# Shaping a nanobody against trehalose 6-phosphate phosphatase

The surface this nanobody covers, on trehalose 6-phosphate phosphatase from Cellulomonas, has two neighboring parts. One combines nonpolar side chains with accessible backbone. The other is a loop bearing a phenylalanine, followed by a strand bearing an aspartate. All structures and effects described here are a model's predictions, plausible but unverified by experiment.

Target sequence: MTEALPDVLGALAADPARRPLLVALDFDGTLAPLQDDPSASRILPAGVEVLARLAQTSGVALALVSGRAMHDLHVLAQVPEGTFLIGSHGAERARVTTFGLDRDVVQLTDEQADRLASLGAEAARIARGRDGVWVETKPTAVVVHTRLAEAVDAEPAEQEAIALGERLGSGVLHGKDVVEISVLRASKGEALTALRDELGAPVVLYAGDDVTDEHAFDALRADDVTVKVGAGTTAARFRVDDPDELVATLAALAEAL

Starting nanobody: EVQLVESGGGLVQAGESLRLSCAASGSISNFYEMGWYRQPPGKQREGVAAIMGSGRIMYAESVKGRFAISKANAKNTVYLQMNSLRPEDTAVYYCKVSLLNSNYWGQGTQVTVSS

Numbering runs sequentially along each chain, not by an antibody scheme. At the start, the binder's CDR3 loop meets target Pro20, Val60, Ala61 and Leu199, while CDR1 reaches target Phe84, Arg95 and Glu198. CDR2 and framework Tyr37 cover the target's stretch from Thr97 to Arg103. Each round makes substitutions in the best design so far.

## Round 1: methionine 34 to valine, asparagine 101 to glutamine

If methionine 34 changes to valine and asparagine 101 to glutamine, binding is predicted to go down. Binder position 34, in CDR1, makes no steady contact either way. In CDR3, Asn101 hydrogen-bonds to the backbone of target Val60; the longer glutamine bonds to target Gly82's backbone instead and touches Val60 and Ala61. The shift may be unfavorable, but either substitution could be responsible. Neither is kept.

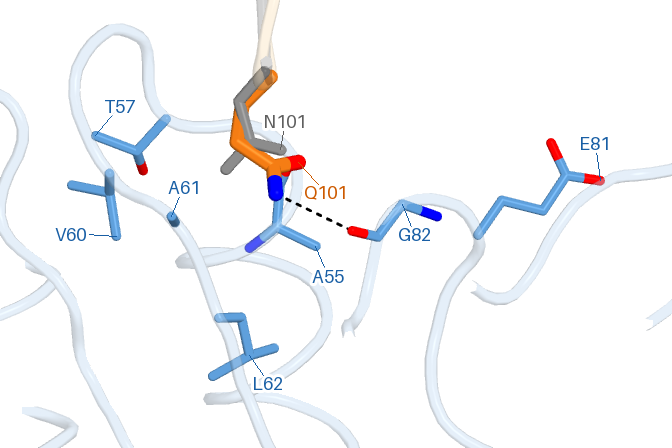
Asparagine 101 to glutamine, with the old side chain gray, the new one orange, and target residues including Val60, Ala61 and Gly82 blue. Only one of the repeated predictions is pictured each time, with dashes for its possible hydrogen bonds; the text follows the consensus of the predictions, so the two can differ.

## Round 2: arginine 56 to glutamate

Assuming arginine 56 becomes glutamate, the complex is expected to be less stable. This CDR2 arginine forms a salt bridge with target Asp102 and hydrogen-bonds to the backbone of target Leu101 and Arg103. Glutamate loses these interactions and puts a negative charge near Asp102, probably causing repulsion. Arginine stays.

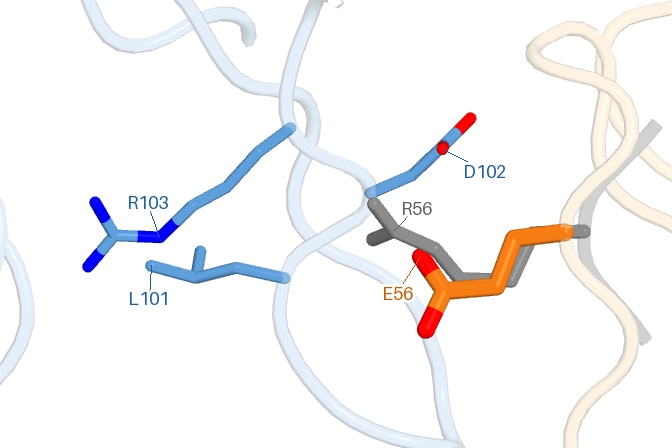
Arginine 56 to glutamate, beside target Leu101, Asp102 and Arg103.

## Round 3: asparagine 101 to tyrosine

Predicted affinity after changing asparagine 101 to tyrosine stands below that of the best design so far. The ring lies against target Pro20 and Gly59, but the bond to target Val60 disappears, and binder Leu100 leaves target Ala61. Bulk seems a poor exchange for a compact hydrogen-bonding group, and asparagine remains.

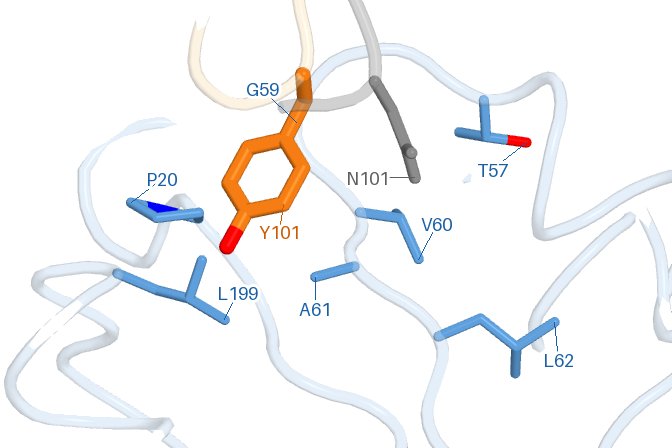
Asparagine 101 to tyrosine, near target Pro20, Gly59, Val60 and Ala61.

## Round 4: tyrosine 32 to methionine, serine 102 to threonine

Together, tyrosine 32 to methionine and serine 102 to threonine are modelled as an affinity-enhancing change. In CDR1, methionine preserves tyrosine's contacts with target Phe84 and Arg95 while giving up its hydrogen bond to target Glu198. In CDR3, threonine hydrogen-bonds to target Ser58, which serine only grazed. Both are carried forward, though this round cannot divide the credit.

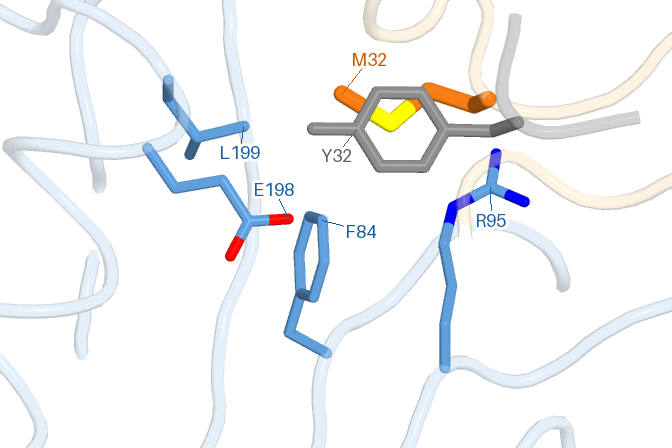
Tyrosine 32 to methionine, with target Phe84, Arg95 and Glu198.

## Round 5: threonine 102 to serine

If threonine 102 reverts to serine, predicted binding falls. The hydrogen bond to target Ser58 fades to a slight touch, and this isolated reversal shows that threonine contributes. Both residues carry a hydroxyl, but threonine's extra methyl may hold it in a useful orientation. Threonine stays.

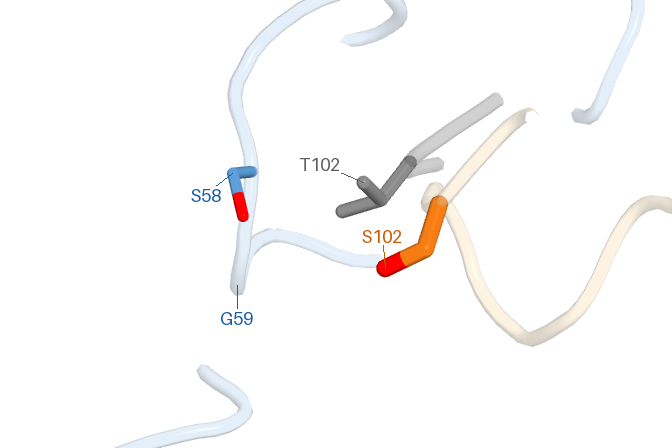
Threonine 102 to serine, next to target Ser58 and Gly59.

## Round 6: serine 54 to glutamate, leucine 100 to isoleucine

With serine 54 changed to glutamate and leucine 100 to isoleucine, the complex is predicted to be less stable. In CDR2, a hydrogen bond to target Asp102 gives way to a clash of like charges. Binder Met52 and Met58 also lose contact with target Phe99 and Gly100, respectively. The CDR3 isoleucine retains target Pro20 and Ala61 and adds Leu199, so glutamate is the likelier cause. Both are dropped.

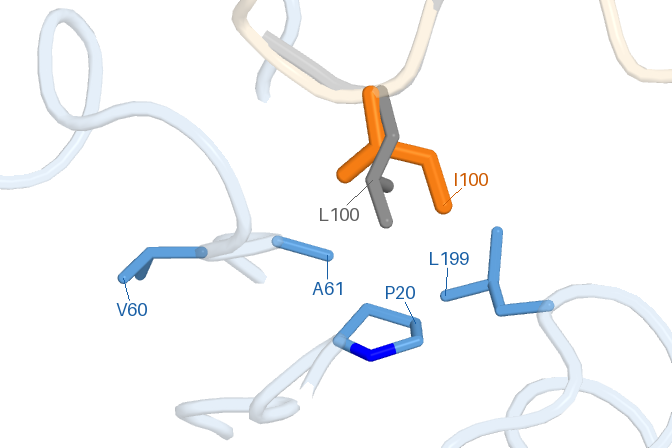
Leucine 100 to isoleucine, among target Pro20, Ala61 and Leu199.

## Round 7: methionine 32 to valine, serine 54 to threonine, arginine 56 to asparagine

After methionine 32 to valine, serine 54 to threonine and arginine 56 to asparagine, computed affinity stands about level with that of the best design so far. The shorter valine touches target Arg95 but not Phe84, and binder Thr102 loses its bond to target Ser58. The new Thr54 and Asn56 both hydrogen-bond to target Asp102, and Asn56 retains the bond to target Arg103's backbone. Neutral donors apparently can replace the salt bridge, although gains and losses may be cancelling. None is adopted.

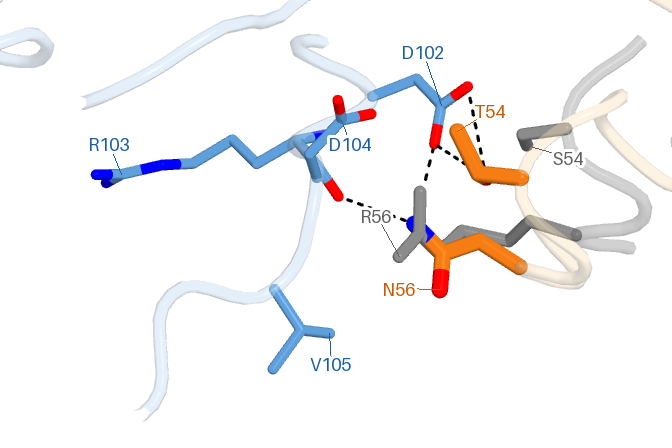
Arginine 56 to asparagine and serine 54 to threonine, beside target Asp102 and Arg103.

## Round 8: arginine 56 to tryptophan, methionine 58 to leucine

Arginine 56 to tryptophan with methionine 58 to leucine is predicted to be strongly affinity-reducing. The model cannot place this variant reliably, so its contacts are unknown. Previously, the arginine engaged target Asp102 and Arg103, and the methionine lay against target Phe99 and Gly100. A large ring and a branched chain may fit this CDR2 face badly. The pair is discarded.

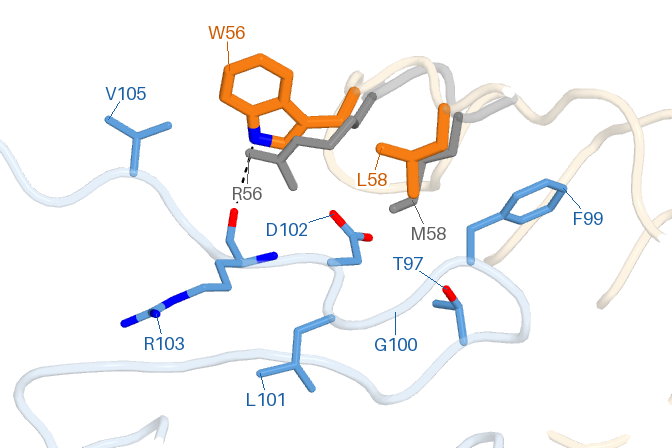
Arginine 56 to tryptophan and methionine 58 to leucine, with target Phe99, Gly100, Asp102 and Arg103.

## Round 9: methionine 52 to glutamine, leucine 100 to arginine, threonine 102 to asparagine

If methionine 52 becomes glutamine, leucine 100 arginine and threonine 102 asparagine, binding is expected to drop sharply. No dependable binding arrangement emerges. The methionine had rested against target Thr97, Phe99 and Asp102, the leucine against Pro20 and Ala61, and the threonine had bonded to Ser58. Making two nonpolar contact residues polar is plausibly costly, but the effects cannot be separated. All are set aside.

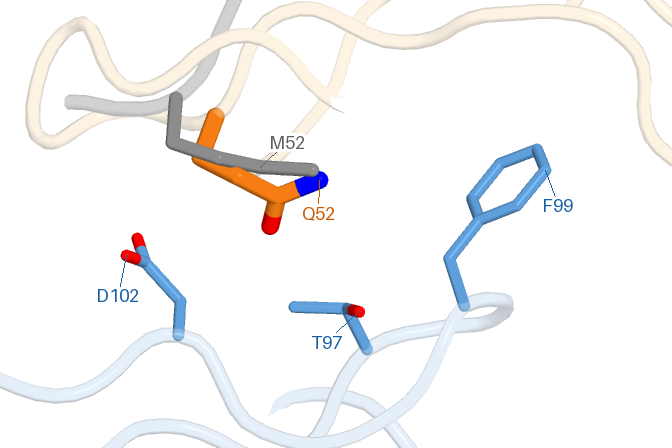
Methionine 52 to glutamine, near target Thr97, Phe99 and Asp102.

## Round 10: asparagine 101 to aspartate

Assuming asparagine 101 becomes aspartate, the modelled complex is less stable. The bond to target Val60's backbone is replaced by simple contact with target Gly59. Aspartate matches asparagine in size but is charged and cannot donate a hydrogen bond to a backbone carbonyl, suggesting that the amide itself matters. Asparagine is retained.

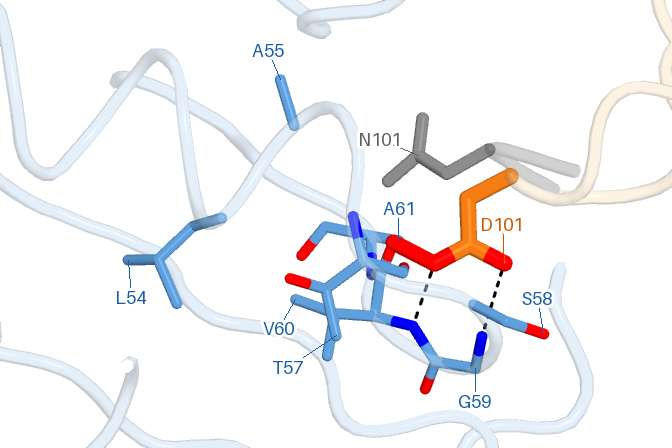
Asparagine 101 to aspartate, beside target Gly59 and Val60.

## Round 11: glutamate 33 to leucine, asparagine 101 to methionine

Predicted affinity after glutamate 33 to leucine and asparagine 101 to methionine stands far below that of the best design so far. The binder's position becomes uncertain. Methionine lacks the amide that bonded to target Val60, while Glu33, in CDR1, had only brushed target Phe99. Either loss could matter, and neither substitution is kept.

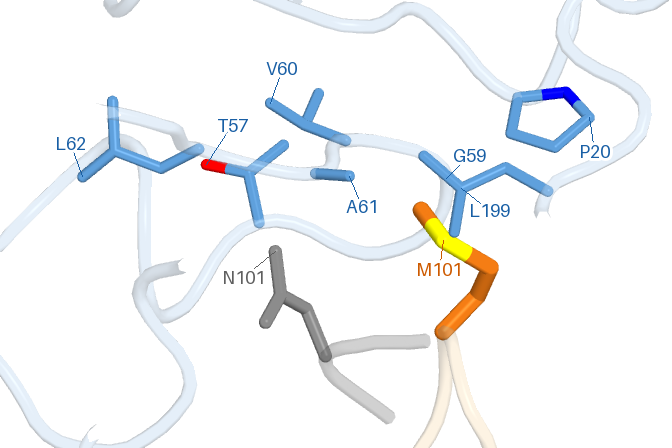
Asparagine 101 to methionine, with target Pro20, Gly59, Val60 and Ala61.

## Round 12: leucine 99 to phenylalanine

Leucine 99 to phenylalanine is computed to be affinity-enhancing. This CDR3 leucine has no steady contact, and the ring only lightly touches target Pro20 and Leu199. Elsewhere, binder Tyr37 gains contact with target Phe99, and binder Asn101 touches target Gln56 and bonds to target Ala55's backbone. Binder Met52 loses target Phe99, and binder Ser54 its bond to target Asp102. The ring may help mainly by reseating the binder. It is carried forward.

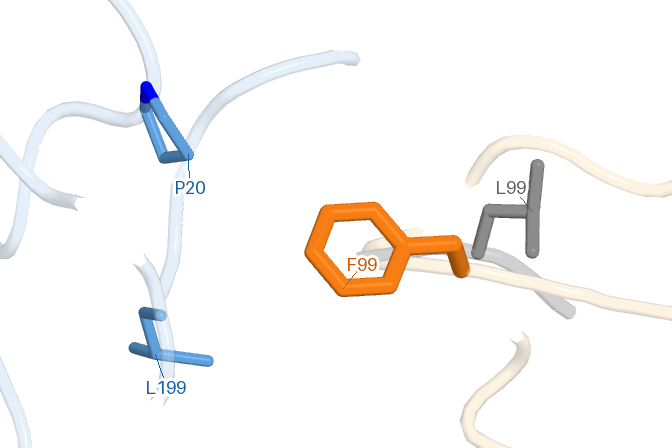
Leucine 99 to phenylalanine, facing target Pro20 and Leu199.

## Round 13: methionine 32 to leucine, methionine 34 to leucine

If methionines 32 and 34 both become leucine, predicted binding goes down steeply. Binder Leu32 touches target Arg95 but not Phe84, and position 34 still has no steady partner. Binder Met52 regains target Phe99, but CDR3 loses its contact with target Gln56 and its bond to target Ser58. These scattered losses suggest a shifted fit, and the variant is dropped.

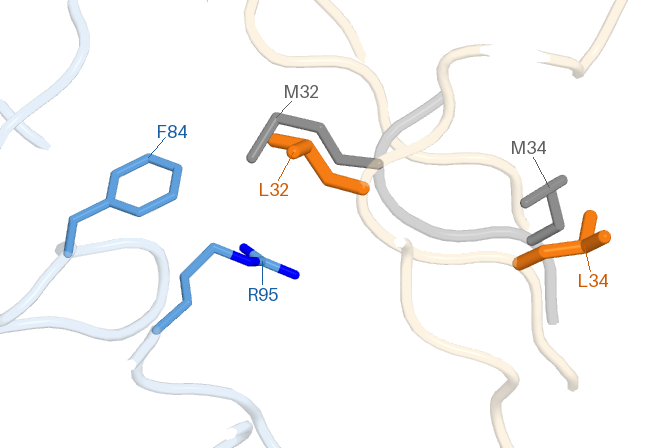
Methionines 32 and 34 to leucine, with target Phe84 and Arg95.

## Round 14: phenylalanine 31 to tyrosine, methionine 32 to leucine, methionine 34 to leucine

Assuming phenylalanine 31 becomes tyrosine and methionines 32 and 34 become leucine, the complex is predicted to be more stable. Binder Leu32 now holds both target Phe84 and Arg95. Binder Met52 and Ser54 recover target Phe99 and Asp102, respectively, and the binder's Phe99 settles against target Leu199, although Asn101 loses its bond to target Val60.

Only Tyr31 distinguishes this variant from the previous one, yet it makes no steady target contact. It may alter the shape of CDR1, but the contacts do not reveal how. All three substitutions are carried forward.

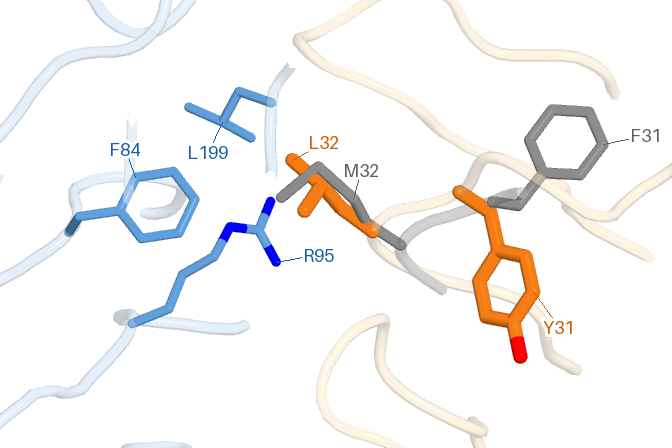
Methionine 32 to leucine and phenylalanine 31 to tyrosine, with target Phe84, Arg95 and Leu199.

## Round 15: tyrosine 59 to methionine

Expected affinity after changing tyrosine 59 to methionine stands far below that of the best design so far. Either side chain at this CDR2 position merely skims target Phe99. The losses lie elsewhere: binder Leu32 leaves target Phe84, binder Phe99 leaves target Leu199, and binder Leu100 loses a backbone-to-backbone hydrogen bond with target Gly59. Local contacts do not explain this disturbance. Tyrosine stays.

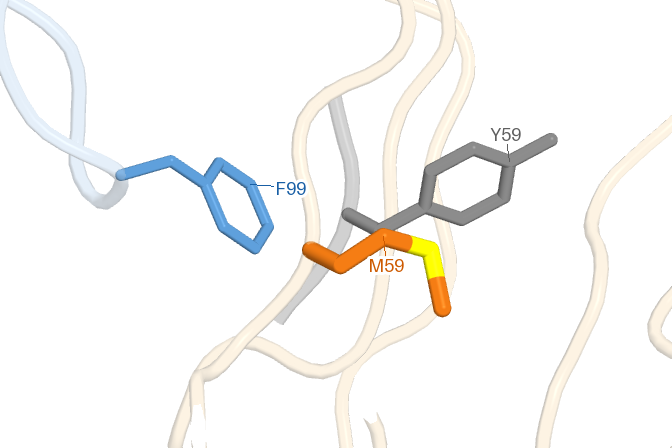
Tyrosine 59 to methionine, near target Phe99.

## Round 16: glutamate 33 to leucine, asparagine 101 to tryptophan

Glutamate 33 to leucine with asparagine 101 to tryptophan is modelled as a large reduction in affinity, with no trustworthy placement of the binder. Asn101 had bonded to the backbone of target Ala55 and Thr57 and touched Gln56, a role that bulky tryptophan probably cannot fill. Binder Glu33 had only grazed target Phe99, but its replacement also features in round 11 and remains a suspect. Both are rejected.

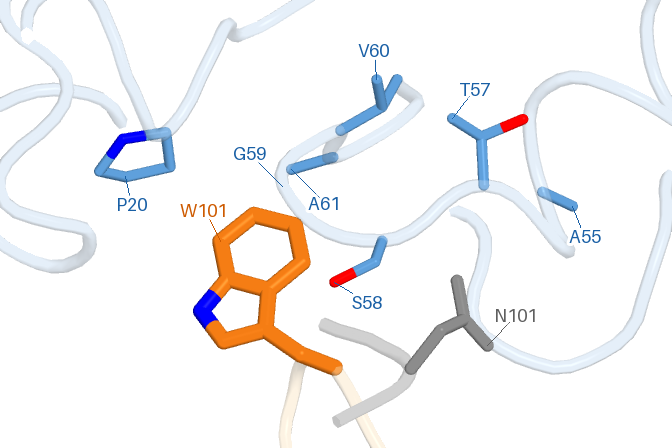
Asparagine 101 to tryptophan, beside target Ala55, Thr57 and Gly59.

## Round 17: serine 54 to threonine, tyrosine 59 to asparagine

If serine 54 becomes threonine and tyrosine 59 asparagine, binding is predicted to stay about flat. Threonine preserves the hydrogen bond to target Asp102, and asparagine, like tyrosine, hardly touches target Phe99. Binder position 59 thus seems not to require a ring, despite the result with methionine. The design is left unchanged.

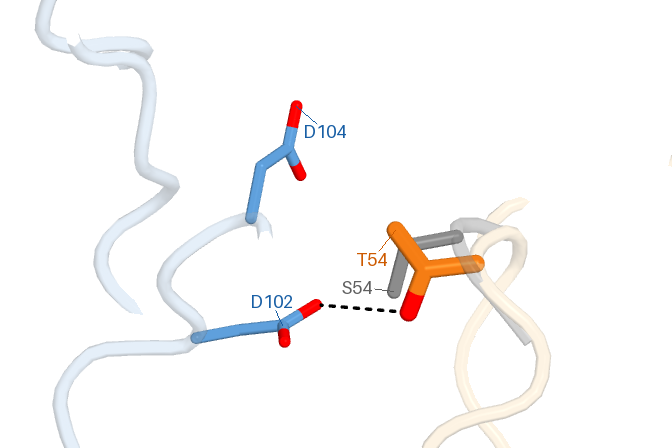
Serine 54 to threonine, with target Asp102 and Asp104.

## The resulting design

The overall best comes from round 14 and differs from the start by Tyr31, Leu32, Leu34, Phe99 and Thr102. It is predicted to bind far better than the starting nanobody, with a confidently modelled interface.

Final nanobody: EVQLVESGGGLVQAGESLRLSCAASGSISNYLELGWYRQPPGKQREGVAAIMGSGRIMYAESVKGRFAISKANAKNTVYLQMNSLRPEDTAVYYCKVSFLNTNYWGQGTQVTVSS

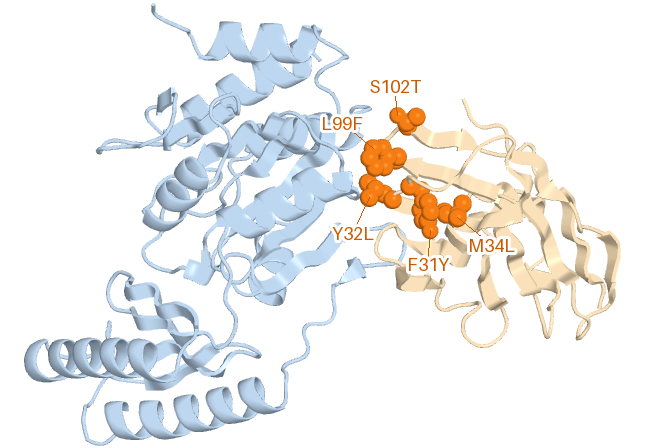
The final complex, with the target pale blue, the binder pale orange, and side chains that differ from the start as orange spheres.

## What this target wants from a binder

In CDR3, the predictions favor nonpolar residues followed by small polar ones. Binder Phe99 and Leu100 together cover target Pro20, Ala61 and Leu199. Binder Asn101 offers a compact, neutral amide to the backbone of target Ala55 and Thr57, and Thr102 bonds to target Ser58.

Around the target's Phe99, they favor the nonpolar surface of binder Tyr37, Ala50, Met52 and Met58, with Tyr37 also bonding to target Thr98. Near target Asp102 and Arg103, they favor hydrogen-bond donors: serine or threonine at binder position 54, and arginine or possibly asparagine at 56. In CDR1, they favor a nonpolar residue at 32 that reaches target Phe84 and Arg95, with the leucines at 32 and 34 succeeding only alongside Tyr31.

The predictions argue against negative charge near target Asp102, larger or charged replacements for binder Asn101, and methionine at binder position 59. Replacing binder Glu33, Met52 or Met58 also looks risky, though none is tested alone.